# Side-chain swaps in a nanobody against ThiamineS protein

The target was ThiamineS protein from Eubacteriales: MDKPDRIRVFIRYLGVVRLLSGRRGDILEFSQPVTVARVLQHLEELLPDPVFKEVDRQTLVLSPEPGAPGMALRIPDDQDKMVHNGNCLTVVTPVTGG

The starting nanobody, numbered sequentially along its chain, was: QVQLVESGGGLVQAGDSLTLSCAASGRTLSLYNMGWFRQHPGKEREFVASISSSGGSTYYADSVKGRFTISRDDVKNMVYLQMNSLKPEDTAVYYCAALWKLLSPSSIKYYRYWGQGTQVTVSS

This is the structural model for those sequences.
Amino acid sequence: MDKPDRIRVFIRYLGVVRLLSGRRGDILEFSQPVTVARVLQHLEELLPDPVFKEVDRQTLVLSPEPGAPGMALRIPDDQDKMVHNGNCLTVVTPVTGG
Amino acid sequence: QVQLVESGGGLVQAGDSLTLSCAASGRTLSLYNMGWFRQHPGKEREFVASISSSGGSTYYADSVKGRFTISRDDVKNMVYLQMNSLKPEDTAVYYCAALWKLLSPSSIKYYRYWGQGTQVTVSS
């Protein structure tokens, strides 16, 4: 086989991380499907320390594509869940209830 | 992004103590769970000890429990392994490693940053 299939994973920032990073999202490319943990490790490389340290306070939503309904991930429980071509990980600031 | 450098290894006699140090640069250690691993000649790396990013949780392999103590100093960006009552079977290359604080430390495959290793040799 000549070359491995490449996958694209879309990242969306909504809320605090969008404000701090100044970006609406990122696109990551991998040579093969990867786990949620691997995607998060790439965010570590993309985001400056002050922004990345806010990620642990955000809700992580995995969806089949950008803008589609998704499921909230529970880390570390879901860290080995596979991410496929076209999937979107949304980093969103949760609504805190009184 | 995190560079780890171990030091403090050497040749000692059985029963001696050593302190290994791991200096981190690039990012603050407060983002990471930290671990020490070791590799005996011809074997795969094995878990020795880990400490949570908060410093509140420490874990040890049975073979070192009661003899080794892991600690961290996030102000100095240092992690330490105090090794007491050393035995010849502790002879190995010791590695410091880092894992983002939200990931489970049980998965060696996700420790992304590793030092070069420091040799500890315990003669009888």

All structures and binding changes here were predicted by a computational model, not measured.

## 1. G26L+L102G+Y110S

This mutant was predicted to bind much more weakly than the starting design, which remained the reference. In the reference, binder Tyr110 in CDR3 hydrogen-bonded to target Thr35 and Asp80 and lay against Ala37, Arg38, Gln79 and Asp80. Binder Leu102 rested on target Asp56, while Gly26 in CDR1 only grazed target Asp49. Shrinking two contacting side chains probably cost buried surface, but the mutant could not be placed reliably.

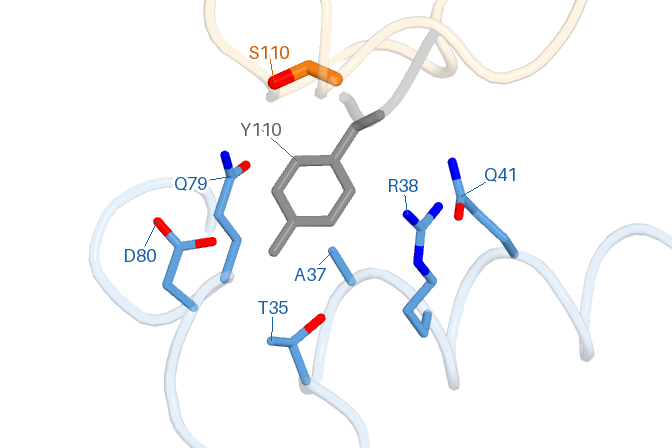
Y110S laid onto the reference pose near target Thr35, Arg38 and Asp80, with the old side chain gray, the new one orange and target residues blue. In every panel, a dashed line is a polar contact in that particular model; the text follows the consensus of the predictions, so the two can differ.

## 2. L103I+Y110M

Predicted binding was essentially unchanged, and neither swap was kept. Binder Met110 retained a backbone hydrogen bond to target Gln41 but none of the tyrosine's other contacts. Binder Ile103 still touched target Ala37 and Gln41, exchanging Gln79 for Leu40. Elsewhere, binder Arg27 and Leu31 gained contact with target Phe52. New packing may have offset the losses, so Tyr110 was replaceable in at least this setting.

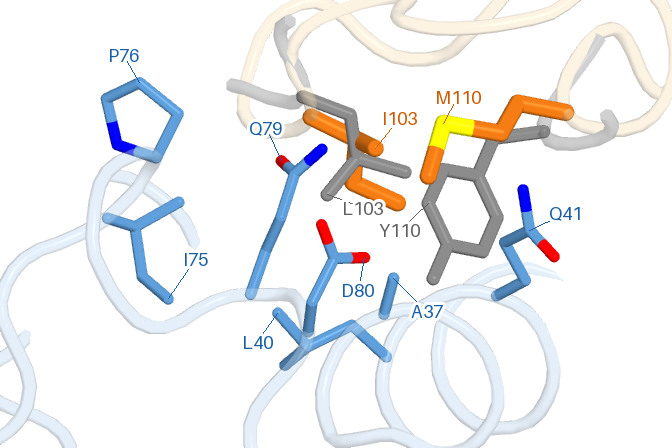
Y110M and L103I beside target Ala37, Leu40, Gln41, Gln79 and Asp80.

## 3. T28R+L102Y+Y110Q

Predicted binding was far weaker, so the reference stood. Binder Thr28 had made no lasting contact, which makes the other swaps likelier causes. Tyrosine may have been too bulky beside target Asp56, and glutamine lacks the broad ring of binder Tyr110. No dependable complex emerged to test either idea.

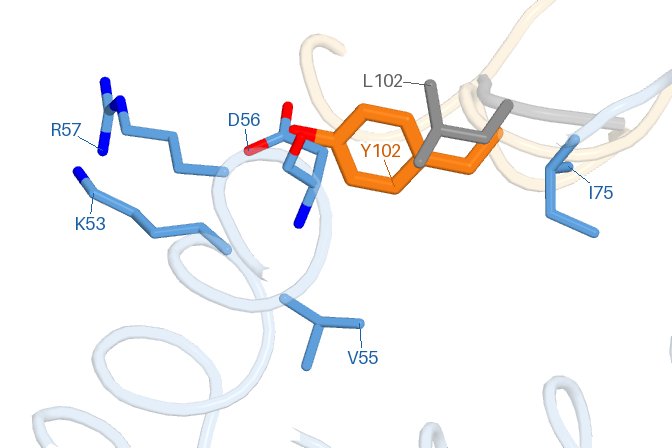
L102Y overlaid on the reference pose, near target Val55, Asp56 and Ile75.

## 4. W100F+L102F+Y113K

The mutant was predicted to bind much worse and was discarded. Binder Trp100 had sat against a hydrophobic patch of target Leu40, Phe52 and Val55, while binder Tyr113 had hydrogen-bonded to target Glu44. The swaps kept binder positions 100 and 102 hydrophobic but changed their shapes, and removed the ring at 113. With the mutant's placement uncertain, no single swap could be blamed.

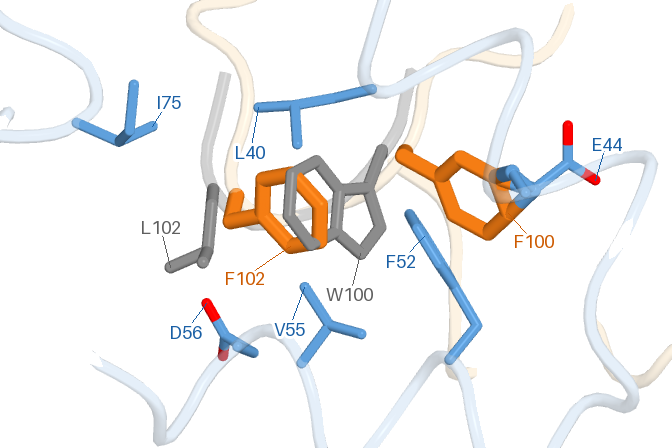
W100F and L102F with target Leu40, Phe52, Val55 and Asp56.

## 5. L31F+K109Q

This pair was predicted to bind much more tightly and became the reference. In CDR1, Leu31 had touched only target Lys53, whereas Phe31 also reached Asp49 and Phe52. Binder Gln109 kept the lysine's backbone hydrogen bond to target Arg38, and binder Ser107 gained a hydrogen bond to target Gln79.

The aromatic ring plausibly covered more of this helical surface, and removing a positive charge near target Arg38 may also have helped. Because the swaps came together, neither can take the credit alone.

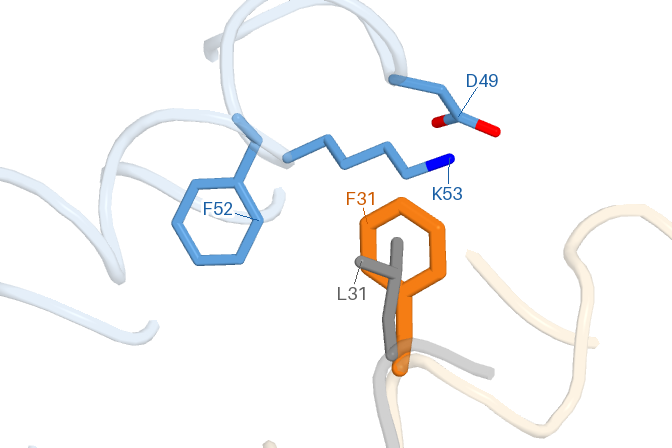
L31F beside target Asp49, Phe52 and Lys53.

## 6. G55D+S107A+Q109G

These swaps made predicted binding much weaker and were dropped. Binder Ala107, lacking a hydroxyl, lost the hydrogen bond to target Gln79. Binder Gly109 lost the backbone bond to target Arg38, perhaps because glycine loosened the loop. That arginine also lost contact with binder Tyr110 and ended up near the like-charged binder Arg112. Position 55 in CDR2 had no steady contact before or after.

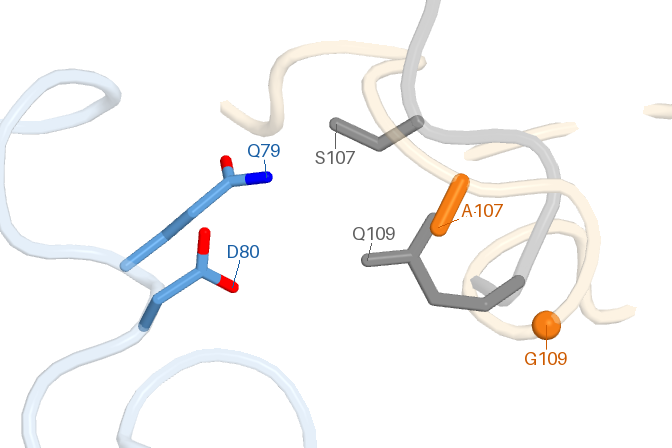
Q109G and S107A near target Gln79 and Asp80.

## 7. L102I+Y110R

The mutant was predicted to bind more weakly, leaving the reference in place. Binder Arg110 formed a salt bridge with target Asp80 but gave up the hydrogen bond to Thr35 and much of the tyrosine's packing. Binder Ile102 added a contact with target Ile75, while binder Ser107 and Gln109 lost their hydrogen bonds. The new charge pair apparently did not repay these losses.

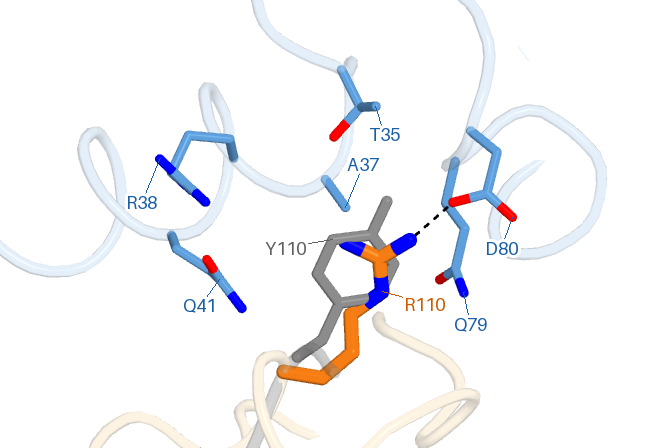
Y110R among target Thr35, Ala37, Arg38 and Asp80.

## 8. F31Y+Y110F+Y113N

Predicted binding was much weaker, and nothing was carried forward. Without a hydroxyl, binder Phe110 could not hydrogen-bond to target Thr35 or Asp80, and its packing shrank to Ala37. Binder Tyr31 lost target Asp49, and binder Asn113 only brushed target Glu44. Since methionine at 110 had been tolerated in mutant 2, the combined losses are a likelier explanation than the missing hydroxyl alone.

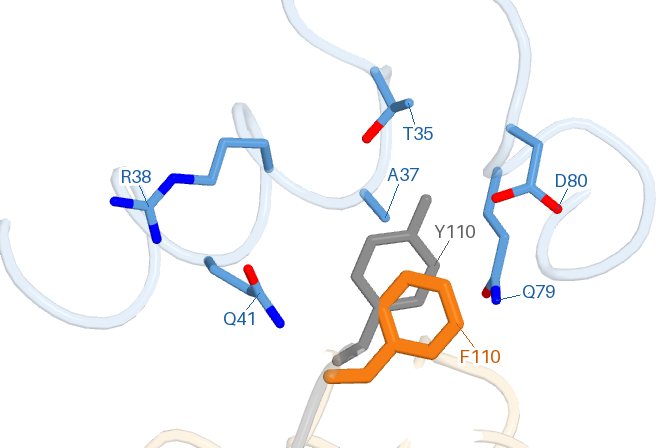
Y110F with target Thr35, Ala37, Gln41 and Asp80.

## 9. S107D+Y110D

This mutant was predicted to bind far worse and was set aside. It had no trustworthy bound structure. In the reference, binder Ser107 and Tyr110 had hydrogen-bonded to target Gln79 and Asp80, respectively. Two new carboxylates here may have repelled target Asp80, on top of the loss of the ring.

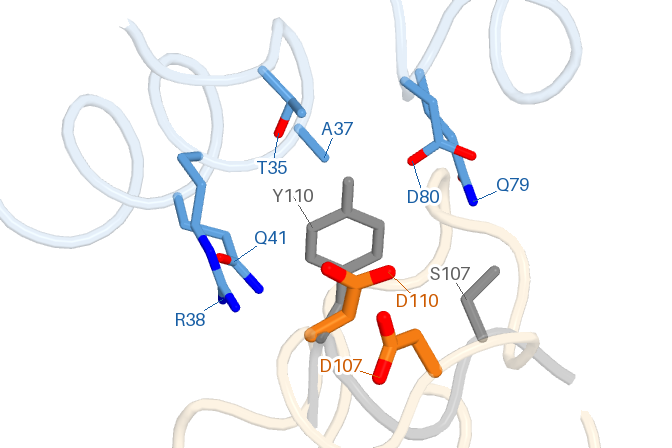
Y110D and S107D superimposed on the reference pose, near target Arg38, Gln79 and Asp80.

## 10. L103E+S104T+Y110S

The reference was retained, as predicted binding was much weaker. Binder Leu103 had nestled against target Ala37 and Gln41, and binder Ser104 against target Pro76. Burying a glutamate in place of leucine is usually costly, and serine at 110 could hardly span the tyrosine's site. Both explanations are tentative because the model found no convincing arrangement.

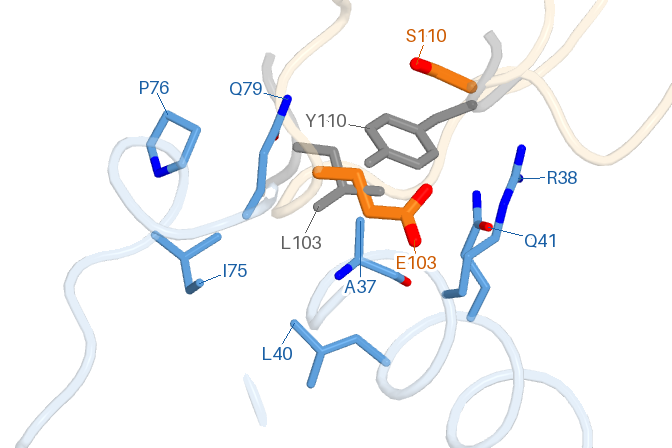
Y110S and L103E laid onto the reference pose, beside target Ala37, Arg38, Gln41 and Gln79.

## 11. F31Y+S107G+R112D

Much weaker predicted binding ruled this mutant out. Binder Arg112 had formed a salt bridge with target Glu45, so aspartate may have turned attraction into repulsion. The binder also lost the Ser107 side chain near target Gln79 and gained a hydroxyl on the ring facing target Phe52. The new contacts could not be established.

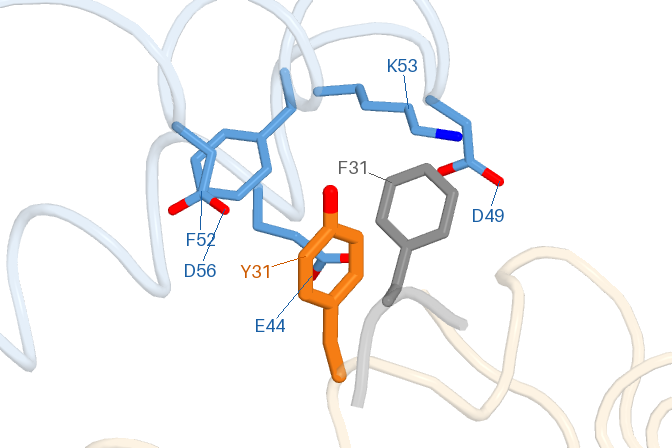
F31Y near target Asp49, Phe52 and Lys53.

## 12. W100S+S104N

Predicted binding was stronger, and this mutant became the reference. Binder Ser100 gave up the tryptophan's contacts with target Leu40, Phe52 and Val55 and hydrogen-bonded to Glu44 instead. Binder Leu102 now reached target Phe52, and binder Arg27 leaned on target Glu44, although binder Tyr32 lost its bond to that glutamate. Binder Asn104 preserved the contact with target Pro76 and the backbone bond to Gln79.

Neighbouring side chains appear to have made up for the missing ring, though neither swap was tested alone. A large hydrophobic residue at an interface is not necessarily essential.

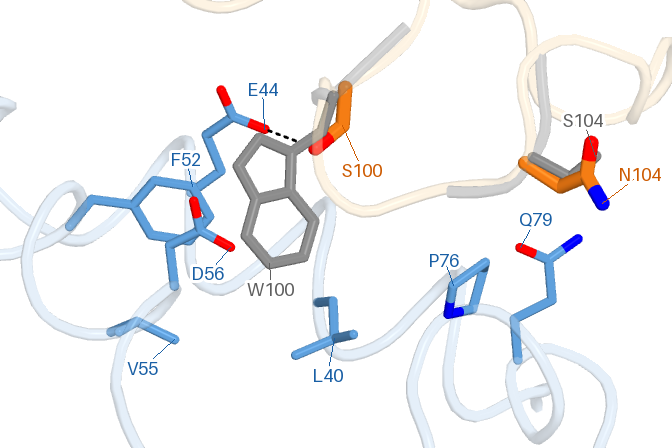
W100S and S104N with target Leu40, Glu44, Phe52, Pro76 and Gln79.

## 13. S100N+L103T

The pair was predicted to bind much more weakly and was not kept. Asparagine may have been too long to reproduce the bond from binder Ser100 to target Glu44. Threonine is shorter and more polar than binder Leu103, which had spanned target Ala37, Gln41 and Gln79. The complex was too uncertain to separate these possibilities.

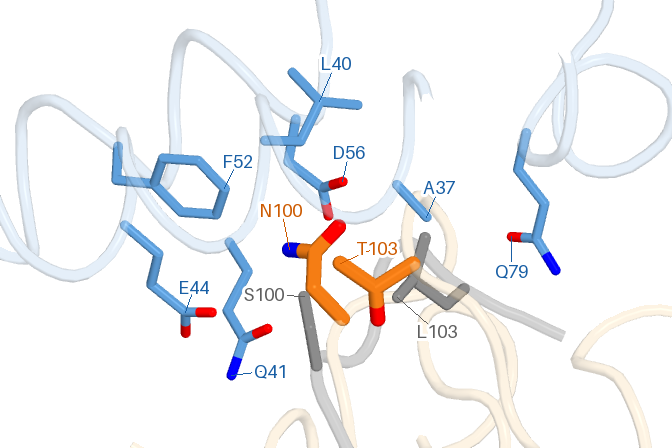
L103T and S100N near target Ala37, Gln41, Glu44 and Gln79.

## 14. R27L+L102F+S107A

Predicted binding was far weaker, and the reference held. Binder Arg27 had made salt bridges with target Glu44 and Asp49, which leucine cannot form. Phenylalanine at binder position 102 may have crowded target Phe52 and Asp56, and alanine again removed the hydroxyl at 107. These inferences rest on the old contacts, since no reliable pose was found.

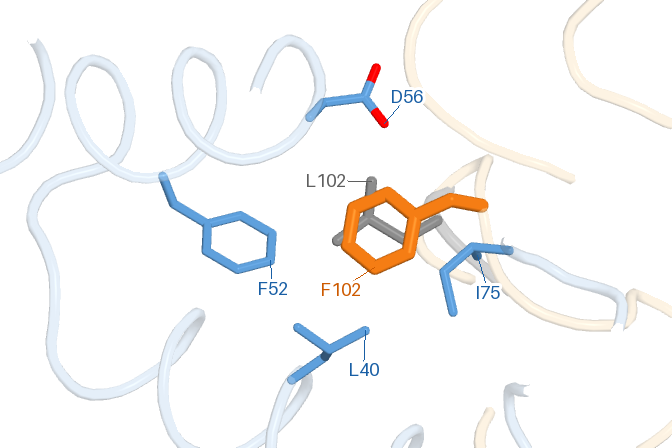
L102F among target Leu40, Phe52, Asp56 and Ile75.

## 15. L99I+K101R+R112Q

This mutant was predicted to bind better and took over as the reference. Binder Arg101 kept the salt bridge to target Asp56 and added a hydrogen bond to the backbone of target Lys53, consistent with arginine's longer reach and extra donors. Binder Gln112 replaced the salt bridge to target Glu45 with a hydrogen bond and settled against Gln41. Binder Ile99 made no steady contact, where leucine had only skimmed target Gln41. The additions at 101 and 112 could both have contributed.

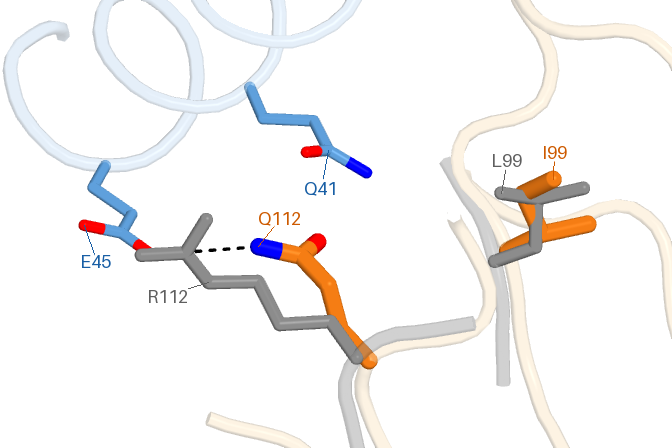
R112Q and L99I beside target Gln41 and Glu45.

## 16. L103G+Y110F+Y113R

The mutant was predicted to bind much worse and was rejected. Glycine removed the binder side chain that had met target Ala37, Gln41 and Gln79, while phenylalanine lacked the hydroxyl for target Thr35 and Asp80. Binder Tyr113 had only a marginal contact with target Glu45, so the first two swaps seem likelier causes, although the mutant could not be positioned with confidence.

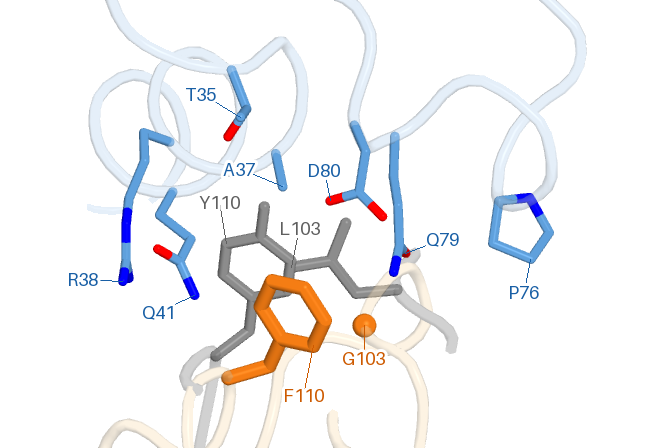
Y110F and L103G overlaid on the reference pose, near target Thr35, Ala37, Gln41 and Asp80.

## What the predictions favor

The best design was mutant 15, carrying L31F+L99I+W100S+K101R+S104N+K109Q+R112Q. It was predicted to bind much more tightly than the starting nanobody, with a confidently modelled interface.

Its sequence was: QVQLVESGGGLVQAGDSLTLSCAASGRTLSFYNMGWFRQHPGKEREFVASISSSGGSTYYADSVKGRFTISRDDVKNMVYLQMNSLKPEDTAVYYCAAISRLLNPSSIQYYQYWGQGTQVTVSS

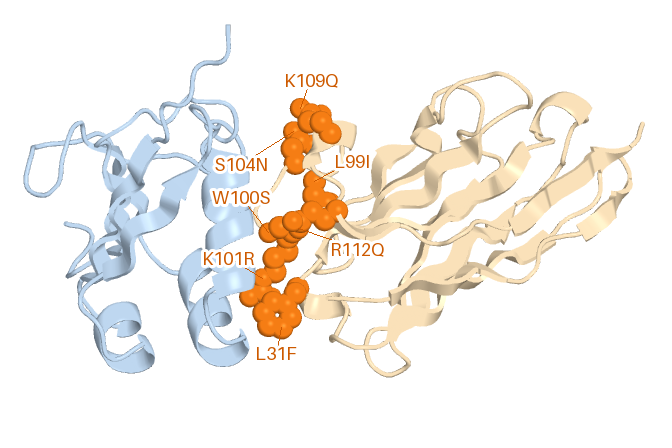
The final complex, with the target pale blue, the binder pale orange and side chains that differ from the start as orange spheres.

In CDR1, the predictions favor a positive Arg27 between target Glu44 and Asp49, and an aromatic Phe31 against target Asp49, Phe52 and Lys53.

In CDR3, they favor a small polar residue at 100 facing target Glu44, a positive one at 101 facing target Asp56, and aliphatic side chains at 102 and 103. Binder Asn104 and Ser107 supply hydrogen bonds to target Gln79, and neutral glutamines suit 109 and 112, beside target Arg38 and Glu45. Tyrosine is the best-supported choice at 110, combining packing with bonds to target Thr35 and Asp80. Only methionine, paired with L103I, replaced it without a predicted loss.

The predictions argue against acidic residues at binder positions 103, 107, 110 and 112, aromatic rings at 102, shrinking either Leu102 or Leu103, and removing the Ser107 hydroxyl. Every mutant combined several swaps, so each of these preferences is an inference from combinations.